Antibody Fv variants against a YafQ family toxin

The target was a type II toxin-antitoxin system YafQ family toxin from Parasutterella.

Target sequence: MKVKISPSFKKDLKKARKSGRSIGHLEEVINQIQNGCLDPKWKDHPLVGHWVPHRELHLASDFLLVYRIEAGAIVLSRLGSHSELFNKVKR

Starting Fv, numbered sequentially along each chain: VH: QVQLVQSGAEVKKPGASVKVSCKGSGYTFTDDYIHWVRQAPGQRLEWIGEIDPDDGEAYYNQKFKGRVTLTVDISASTAYMELSSLRSEDTAVYYCARGNFGDNLILTLDVWGQGTLVTVSS VL: DVVMTQSPLSLPVTPGEPASISCRSSQSLVNRFGVTDLNWYLQKPGQSPQLLIYGASNRFSGVPDRFSGSGSGTDFTLKISRVEAEDVGVYYCMQNRPRTATFGQGTKVEIK

In silico complex, binder last:
Amino acid sequence: MKVKISPSFKKDLKKARKSGRSIGHLEEVINQIQNGCLDPKWKDHPLVGHWVPHRELHLASDFLLVYRIEAGAIVLSRLGSHSELFNKVKR
Amino acid sequence: QVQLVQSGAEVKKPGASVKVSCKGSGYTFTDDYIHWVRQAPGQRLEWIGEIDPDDGEAYYNQKFKGRVTLTVDISASTAYMELSSLRSEDTAVYYCARGNFGDNLILTLDVWGQGTLVTVSS
Amino acid sequence: DVVMTQSPLSLPVTPGEPASISCRSSQSLVNRFGVTDLNWYLQKPGQSPQLLIYGASNRFSGVPDRFSGSGSGTDFTLKISRVEAEDVGVYYCMQNRPRTATFGQGTKVEIK
Repeated sequence: MKVKISPSFKKDLKKARKSGRSIGHLEEVINQIQNGCLDPKWKDHPLVGHWVPHRELHLASDFLLVYRIEAGAIVLSRLGSHSELFNKVKR
Repeated sequence: QVQLVQSGAEVKKPGASVKVSCKGSGYTFTDDYIHWVRQAPGQRLEWIGEIDPDDGEAYYNQKFKGRVTLTVDISASTAYMELSSLRSEDTAVYYCARGNFGDNLILTLDVWGQGTLVTVSS
Repeated sequence: DVVMTQSPLSLPVTPGEPASISCRSSQSLVNRFGVTDLNWYLQKPGQSPQLLIYGASNRFSGVPDRFSGSGSGTDFTLKISRVEAEDVGVYYCMQNRPRTATFGQGTKVEIK
């Protein structure tokens, strides 16, 4: 299964690189999604509304991956905190 | 189709400054980093620094002790490297390169400019 | 600072024979993304560098199958299974830890 990244994800990744956040689990999580064996500890769940068909999981406390499966590819869409990705009021 | 085109060769005296330009085309300029690398005659490649065109934030090899400044002009899709207080040891070919995160989340210098020779002579 | 050390610095080869280039880093090259941040570049005579291998073992688009990379941690190898005349040039390993990058000394591959 291919991994694709969106322009928004590139921006989020650059921001994470600059802030020094650990994303060491990202490769592990991607491999698990590819193999169909995603560990429940990541709290993976579907998003609703205009986010459909995206899913969200937790790489760490308040550090989220938003992704979708499309035409046999994993599309990485967003990476960051709840407030960075979803306005504080909308939590 | 992705290209980085650099400004022409420069001859400078010691103590002067030089500003090299690097124009990107064939991609969204703000999506990727621009890196600067130099190569003195017969020497290895030496990393100078990187800049993110999206916010203008730059990071530098400390060897240059604040003599280098990286900037961008987003509207012209052009990055600049300015090196001041030039010495004869700064004679080199200066390259720009695109720092791209590929689909495997690995940062690479996947596209390089043609190089700009800067000669510093007394 | 991460020091990158290549060997050999000069590698004369006979066309059709294999070649092997070693690169050693002074620190582990696993970056904060959990991947190995070791890339290989070739600079052909009179040309800009070009990317060959990224992440220690992945061939860049358009790079022939005769090029392969291996290694992890601090010890890395670039192999050319059958050297061709067009493979001459200087090979550099590079680390790109966050906010810094370092190249090896280069290995000059030439036909003997």

Every structure and binding outcome described here was predicted by computation, and none was measured.

The first mutant was heavy-chain D52L/L107F. In short, it was predicted to bind far worse. Heavy-chain D52, in CDR-H2, had rested against target K14 and K18 and formed salt bridges with both, while heavy-chain L107, in CDR-H3, had only grazed target R17. The mutant could not be placed reliably on the target. Leucine cannot pair with a lysine's charge, which made D52L the likelier cause, although this mutant alone could not separate the mutations. The starting design remained the parent sequence.

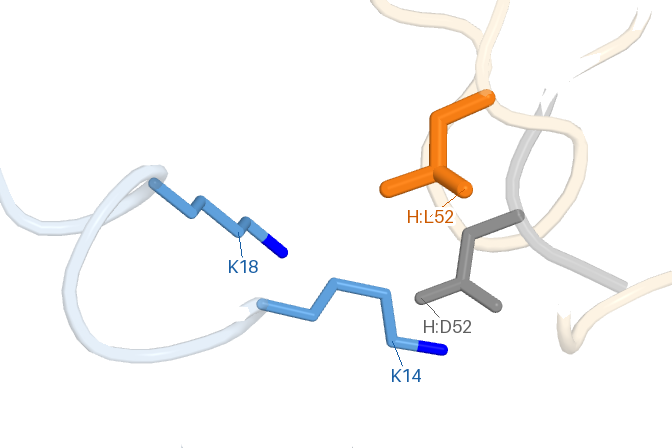
Heavy-chain D52L beside target K14 and K18, with the old side chain in gray, the new one in orange and target residues in blue. Here and below, any dashes link polar atoms that lie close in one sampled model; the text follows the consensus of the predictions, so the two can differ.

Heavy-chain E57W had a strongly unfavorable predicted effect on binding. This CDR-H2 glutamate had formed a salt bridge with target K18, and with tryptophan there no dependable complex emerged. The loss of charge, the arrival of a bulky ring, or both may have been responsible. The mutation was dropped.

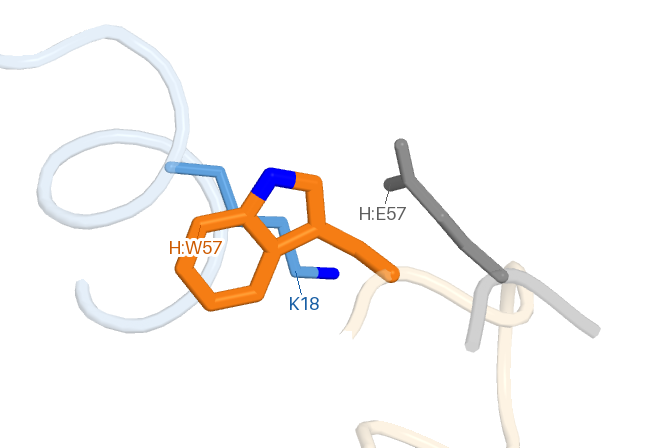
Heavy-chain E57W with target K18.

For heavy-chain L107F alone, the computed change in binding was essentially none. Phenylalanine brushed target R17 just as leucine had, and nearby heavy-chain L105 lost its contact with target L76. Since this position tolerated the ring, D52L probably accounted for the first mutant's result. The parent sequence stayed as it was.

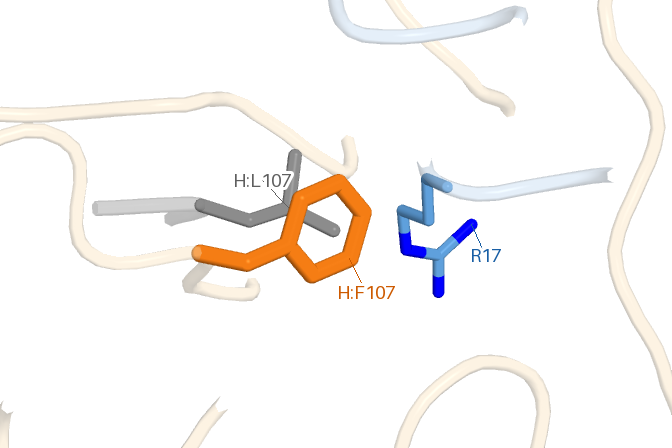
Heavy-chain L107F with target R17.

With heavy-chain D32I/Y33G present, the Fv's hold on the target was predicted to loosen sharply. In CDR-H1, D32 had formed a salt bridge with target K10, and Y33 had lain against target K14 and R17 while hydrogen bonding to the arginine. Isoleucine removed the charge and glycine removed the whole aromatic side chain. No reliable pose remained to show which loss mattered more, and neither mutation was kept.

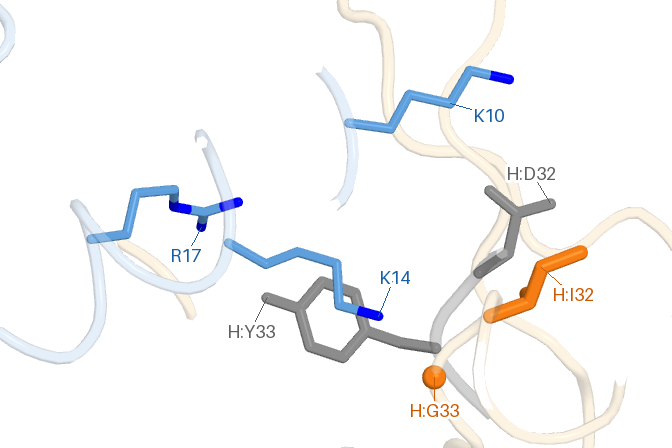
Heavy-chain D32I/Y33G with target K10, K14 and R17.

Heavy-chain D32Q/Y33Q, in brief, likely bound far worse than the parent sequence. Again the model could not settle on a complex. Glutamine can form hydrogen bonds, but it offers neither a negative charge for target K10 nor a flat ring for the long side chains of target K14 and R17. Polarity alone seemed insufficient at this pair of positions, and the mutant was set aside.

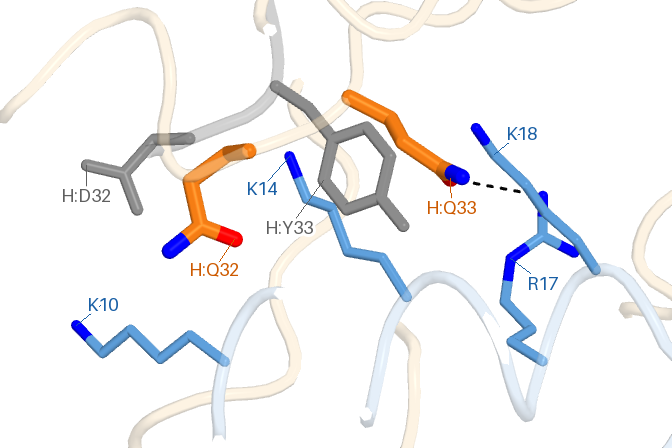
Heavy-chain D32Q/Y33Q with target K10, K14, R17 and K18.

The modelled effect of heavy-chain L105G on binding was favorable. This CDR-H3 leucine had sat against the hydrophobic target residues I5, L26 and L76, whereas glycine only skimmed target L13, I23 and L26. The Fv shifted on the target, so that heavy-chain N104 gained a hydrogen bond to target E27 and light-chain V35 came to rest against target G24. Giving up hydrophobic contact is usually costly, but here the leucine may have propped the loops away from a better fit, or glycine's flexible backbone may have let CDR-H3 settle. L105G entered the parent sequence.

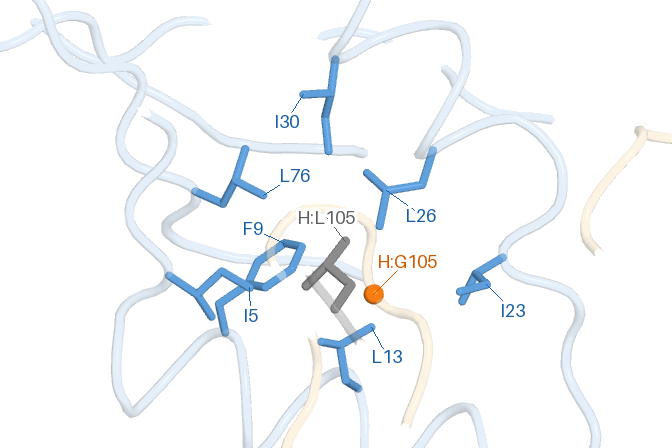
Heavy-chain L105G with target I5, F9, L13, I23, L26, I30 and L76.

For light-chain D37Y, the predicted change in binding was an increase. Neither aspartate nor tyrosine at this CDR-L1 position made a consistent contact with the target, so the contacts did not explain the gain. An indirect effect on how the loops were supported was one possibility. D37Y was carried forward alongside heavy-chain L105G.

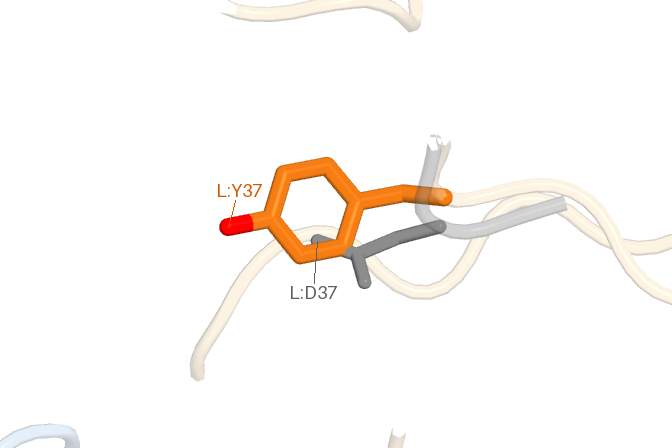
Light-chain D37Y, with no target residue near enough to be drawn.

Once heavy-chain E50G was introduced, the Fv's grip was expected to weaken greatly. E50, in CDR-H2, had formed a salt bridge with target R17, and the glycine mutant gave no trustworthy pose. A carboxylate matches arginine in both charge and hydrogen-bonding geometry, so glycine probably deprived R17 of an important partner and may also have left a cavity. The parent sequence kept E50.

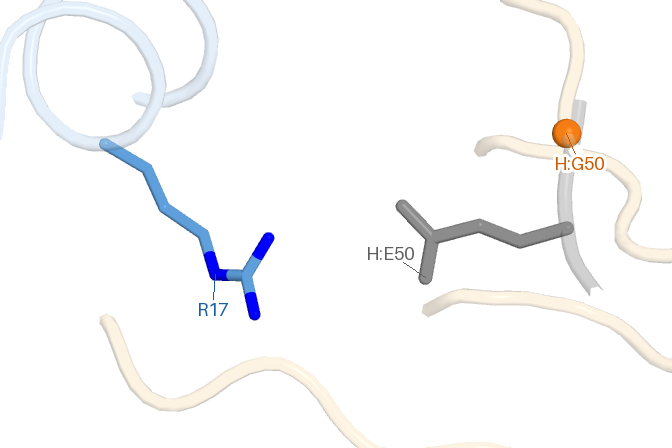
Heavy-chain E50G with target R17.

The upshot for heavy-chain D52I was far worse predicted binding. In the current parent sequence, D52 lay against target K14 and formed a salt bridge with it, while the isoleucine mutant had no well-defined position on the target. This single mutation agreed with the earlier mutant containing D52L. Both suggested that a hydrocarbon side chain could not stand in for an acid beside the target's lysines. D52 was retained.

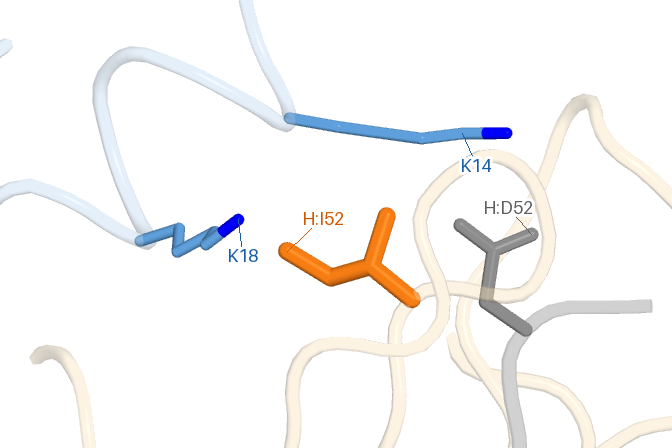
Heavy-chain D52I with target K14 and K18.

Heavy-chain F101L was computed to be strongly unfavorable for binding. The CDR-H3 phenylalanine had pressed against L13, K14 and R17 on a target helix. Leucine reached the same residues and added a backbone hydrogen bond to target K10, and light-chain P98 gained contact with target R17. However, heavy-chain Y33 lost both its hydrogen bond and its packing with R17, and heavy-chain D103 lost contact with target V3. The broad ring may have organized the surrounding interface in a way that leucine could not, despite touching the same partners. The mutation was not kept.

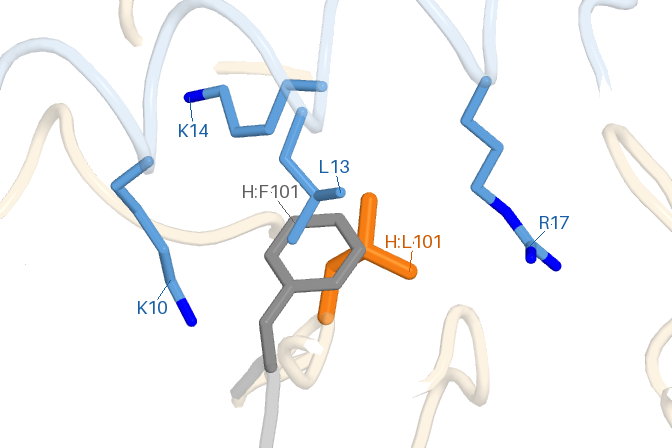
Heavy-chain F101L with target K10, L13, K14 and R17.

For heavy-chain D32I alone, the predicted change in binding was a large decrease. The salt bridge to target K10 gave way to glancing contacts with target K10 and K14, and the hydrogen bond between heavy-chain N104 and target E27 also disappeared. Replacing D32 was therefore costly even with heavy-chain Y33 intact, probably because K10 lost its charge partner. The parent sequence was unchanged.

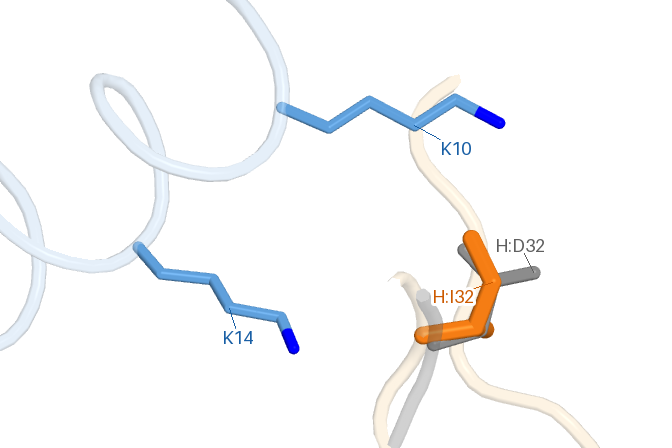
Heavy-chain D32I with target K10 and K14.

With heavy-chain Y33T/light-chain F33S in place, the modelled hold on the target loosened greatly. The heavy-chain tyrosine had engaged target K14 and R17, and the light-chain phenylalanine, in CDR-L1, had covered the target loop residues S22, G24 and H25. Neither small polar replacement kept a lasting contact. The pose moved, and the heavy chain lost the backbone hydrogen bond from D31 to target K14 and the salt bridges from E50 to target R17 and from D55 to target K18. The rings may have helped to seat the Fv, but their separate contributions were not resolved. Both were retained.

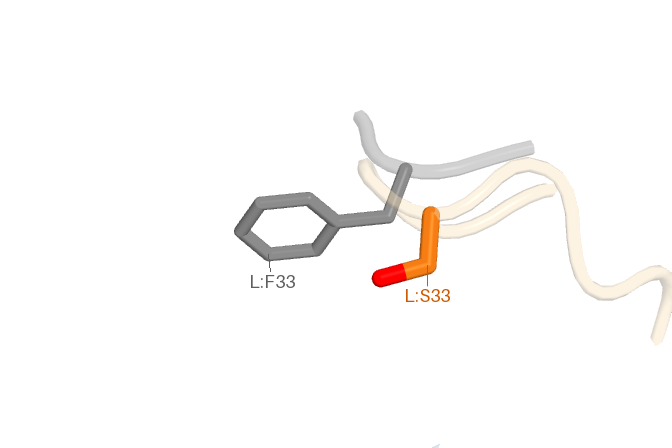
Light-chain F33S, with the old binder laid onto the new pose and no target residue near enough to be drawn.

Heavy-chain G102A/light-chain P98Q, in short, was predicted to bind better. In CDR-H3, alanine grazed target I5 as glycine had. In CDR-L3, proline had brushed target R17, and glutamine made no consistent contact. Heavy-chain Y33 stopped packing against R17, while light-chain R99 lost a hydrogen bond to the backbone of target K18 and came close to the like charge of R17. These contacts did not explain the improvement. Alanine restricts a backbone more than glycine does, and removing proline frees one, so loop shape may have mattered, but neither mutation could be credited alone. Both joined the parent sequence.

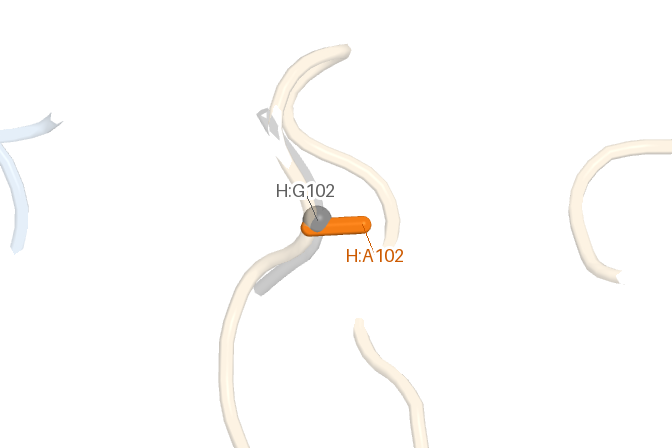
Heavy-chain G102A, with no target residue near enough to be drawn.

The predicted effect of heavy-chain N100D on binding was about neutral. The hydrogen bond from this CDR-H3 asparagine to target K10 became a salt bridge. K10 was already paired with heavy-chain D32, so another acid may have added too little to outweigh the cost of drawing its charge out of water. The parent sequence kept N100.

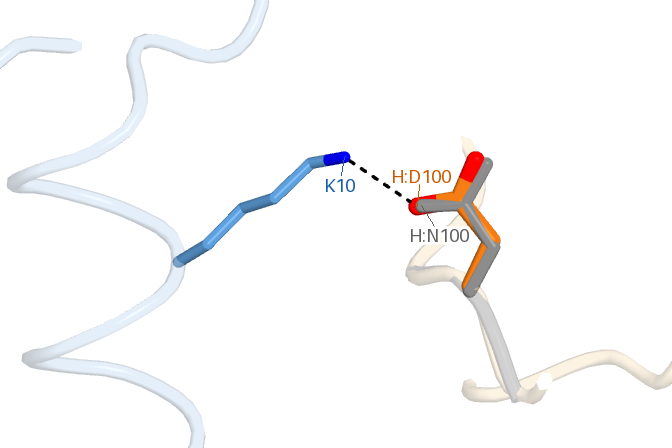
Heavy-chain N100D with target K10.

For heavy-chain D103W, the computed change in binding was negligible. The CDR-H3 aspartate had touched target V3, and tryptophan kept that contact while extending to target E27 and I30. The wider footprint brought no evident advantage, which suggested that this position did not depend closely on either charge or size. The mutation was not carried forward.

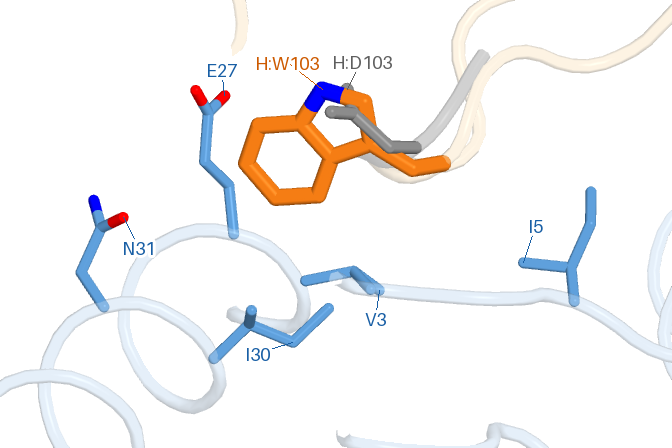
Heavy-chain D103W with target V3, I5, E27, I30 and N31.

With heavy-chain A102P present, the Fv's hold was predicted to loosen. Proline skimmed target I5 much as alanine had. Elsewhere, heavy-chain Y33 gained packing against target R17 and K18, and heavy-chain D54 gained a salt bridge to target K11, but heavy-chain F101 lost its contact with R17. Glycine, alanine and proline all made only light contact here, so the position probably acted through the backbone, with proline's rigid ring perhaps disturbing the neighboring F101. A102 was retained.

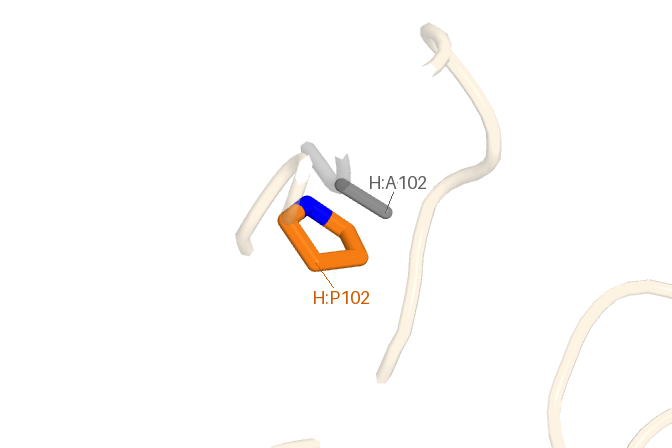
Heavy-chain A102P, with no target residue near enough to be drawn.

The best design overall carried heavy-chain G102A/L105G and light-chain D37Y/P98Q. It was predicted to bind far better than the starting Fv, and its interface was modelled with confidence.

Final sequence: VH: QVQLVQSGAEVKKPGASVKVSCKGSGYTFTDDYIHWVRQAPGQRLEWIGEIDPDDGEAYYNQKFKGRVTLTVDISASTAYMELSSLRSEDTAVYYCARGNFADNGILTLDVWGQGTLVTVSS VL: DVVMTQSPLSLPVTPGEPASISCRSSQSLVNRFGVTYLNWYLQKPGQSPQLLIYGASNRFSGVPDRFSGSGSGTDFTLKISRVEAEDVGVYYCMQNRQRTATFGQGTKVEIK

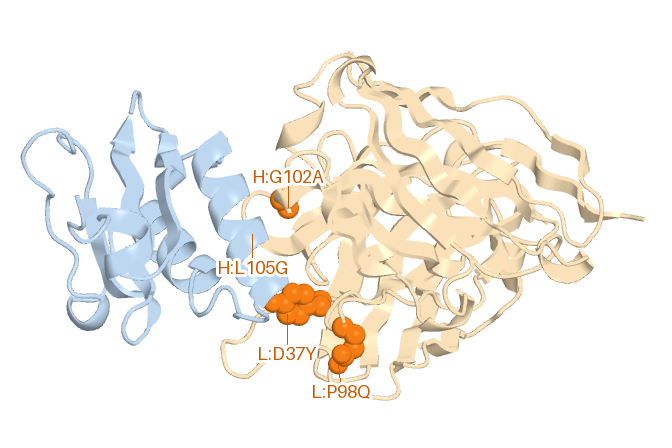
The whole final complex, with the target in pale blue, the binder in pale orange and the side chains that differ from the start as orange spheres.

Taken together, the predictions favored a binder that met the target's positively charged helix with acidic side chains: heavy-chain D32 for target K10, heavy-chain E50 for target R17, and heavy-chain D52 for target K14 and K18, with heavy-chain D55 also pairing with K18. Glutamate was strongly preferred to tryptophan at heavy-chain 57, although its salt bridge was not part of the final interface. The predictions also favored aromatic rings against that helix, most clearly heavy-chain F101 on target L13, K14 and R17. Heavy-chain Y33 on the helix and light-chain F33 on the adjoining target loop appeared valuable too, though each was changed only in combination.

In the rest of CDR-H3, the predictions favored glycine at heavy-chain 105, in a pose where heavy-chain N104 reached target E27 and CDR-L1 met the target loop from S22 to H25. Light-chain Y37, and heavy-chain A102 together with light-chain Q98, were favored for reasons the contacts did not reveal. Heavy-chain positions 100, 103 and 107 each tolerated the one alternative tried, with no predicted benefit from the added charge or bulk. The changes to avoid were replacing the acids that faced the helix with uncharged residues, shrinking the interface aromatics, and putting proline at heavy-chain 102.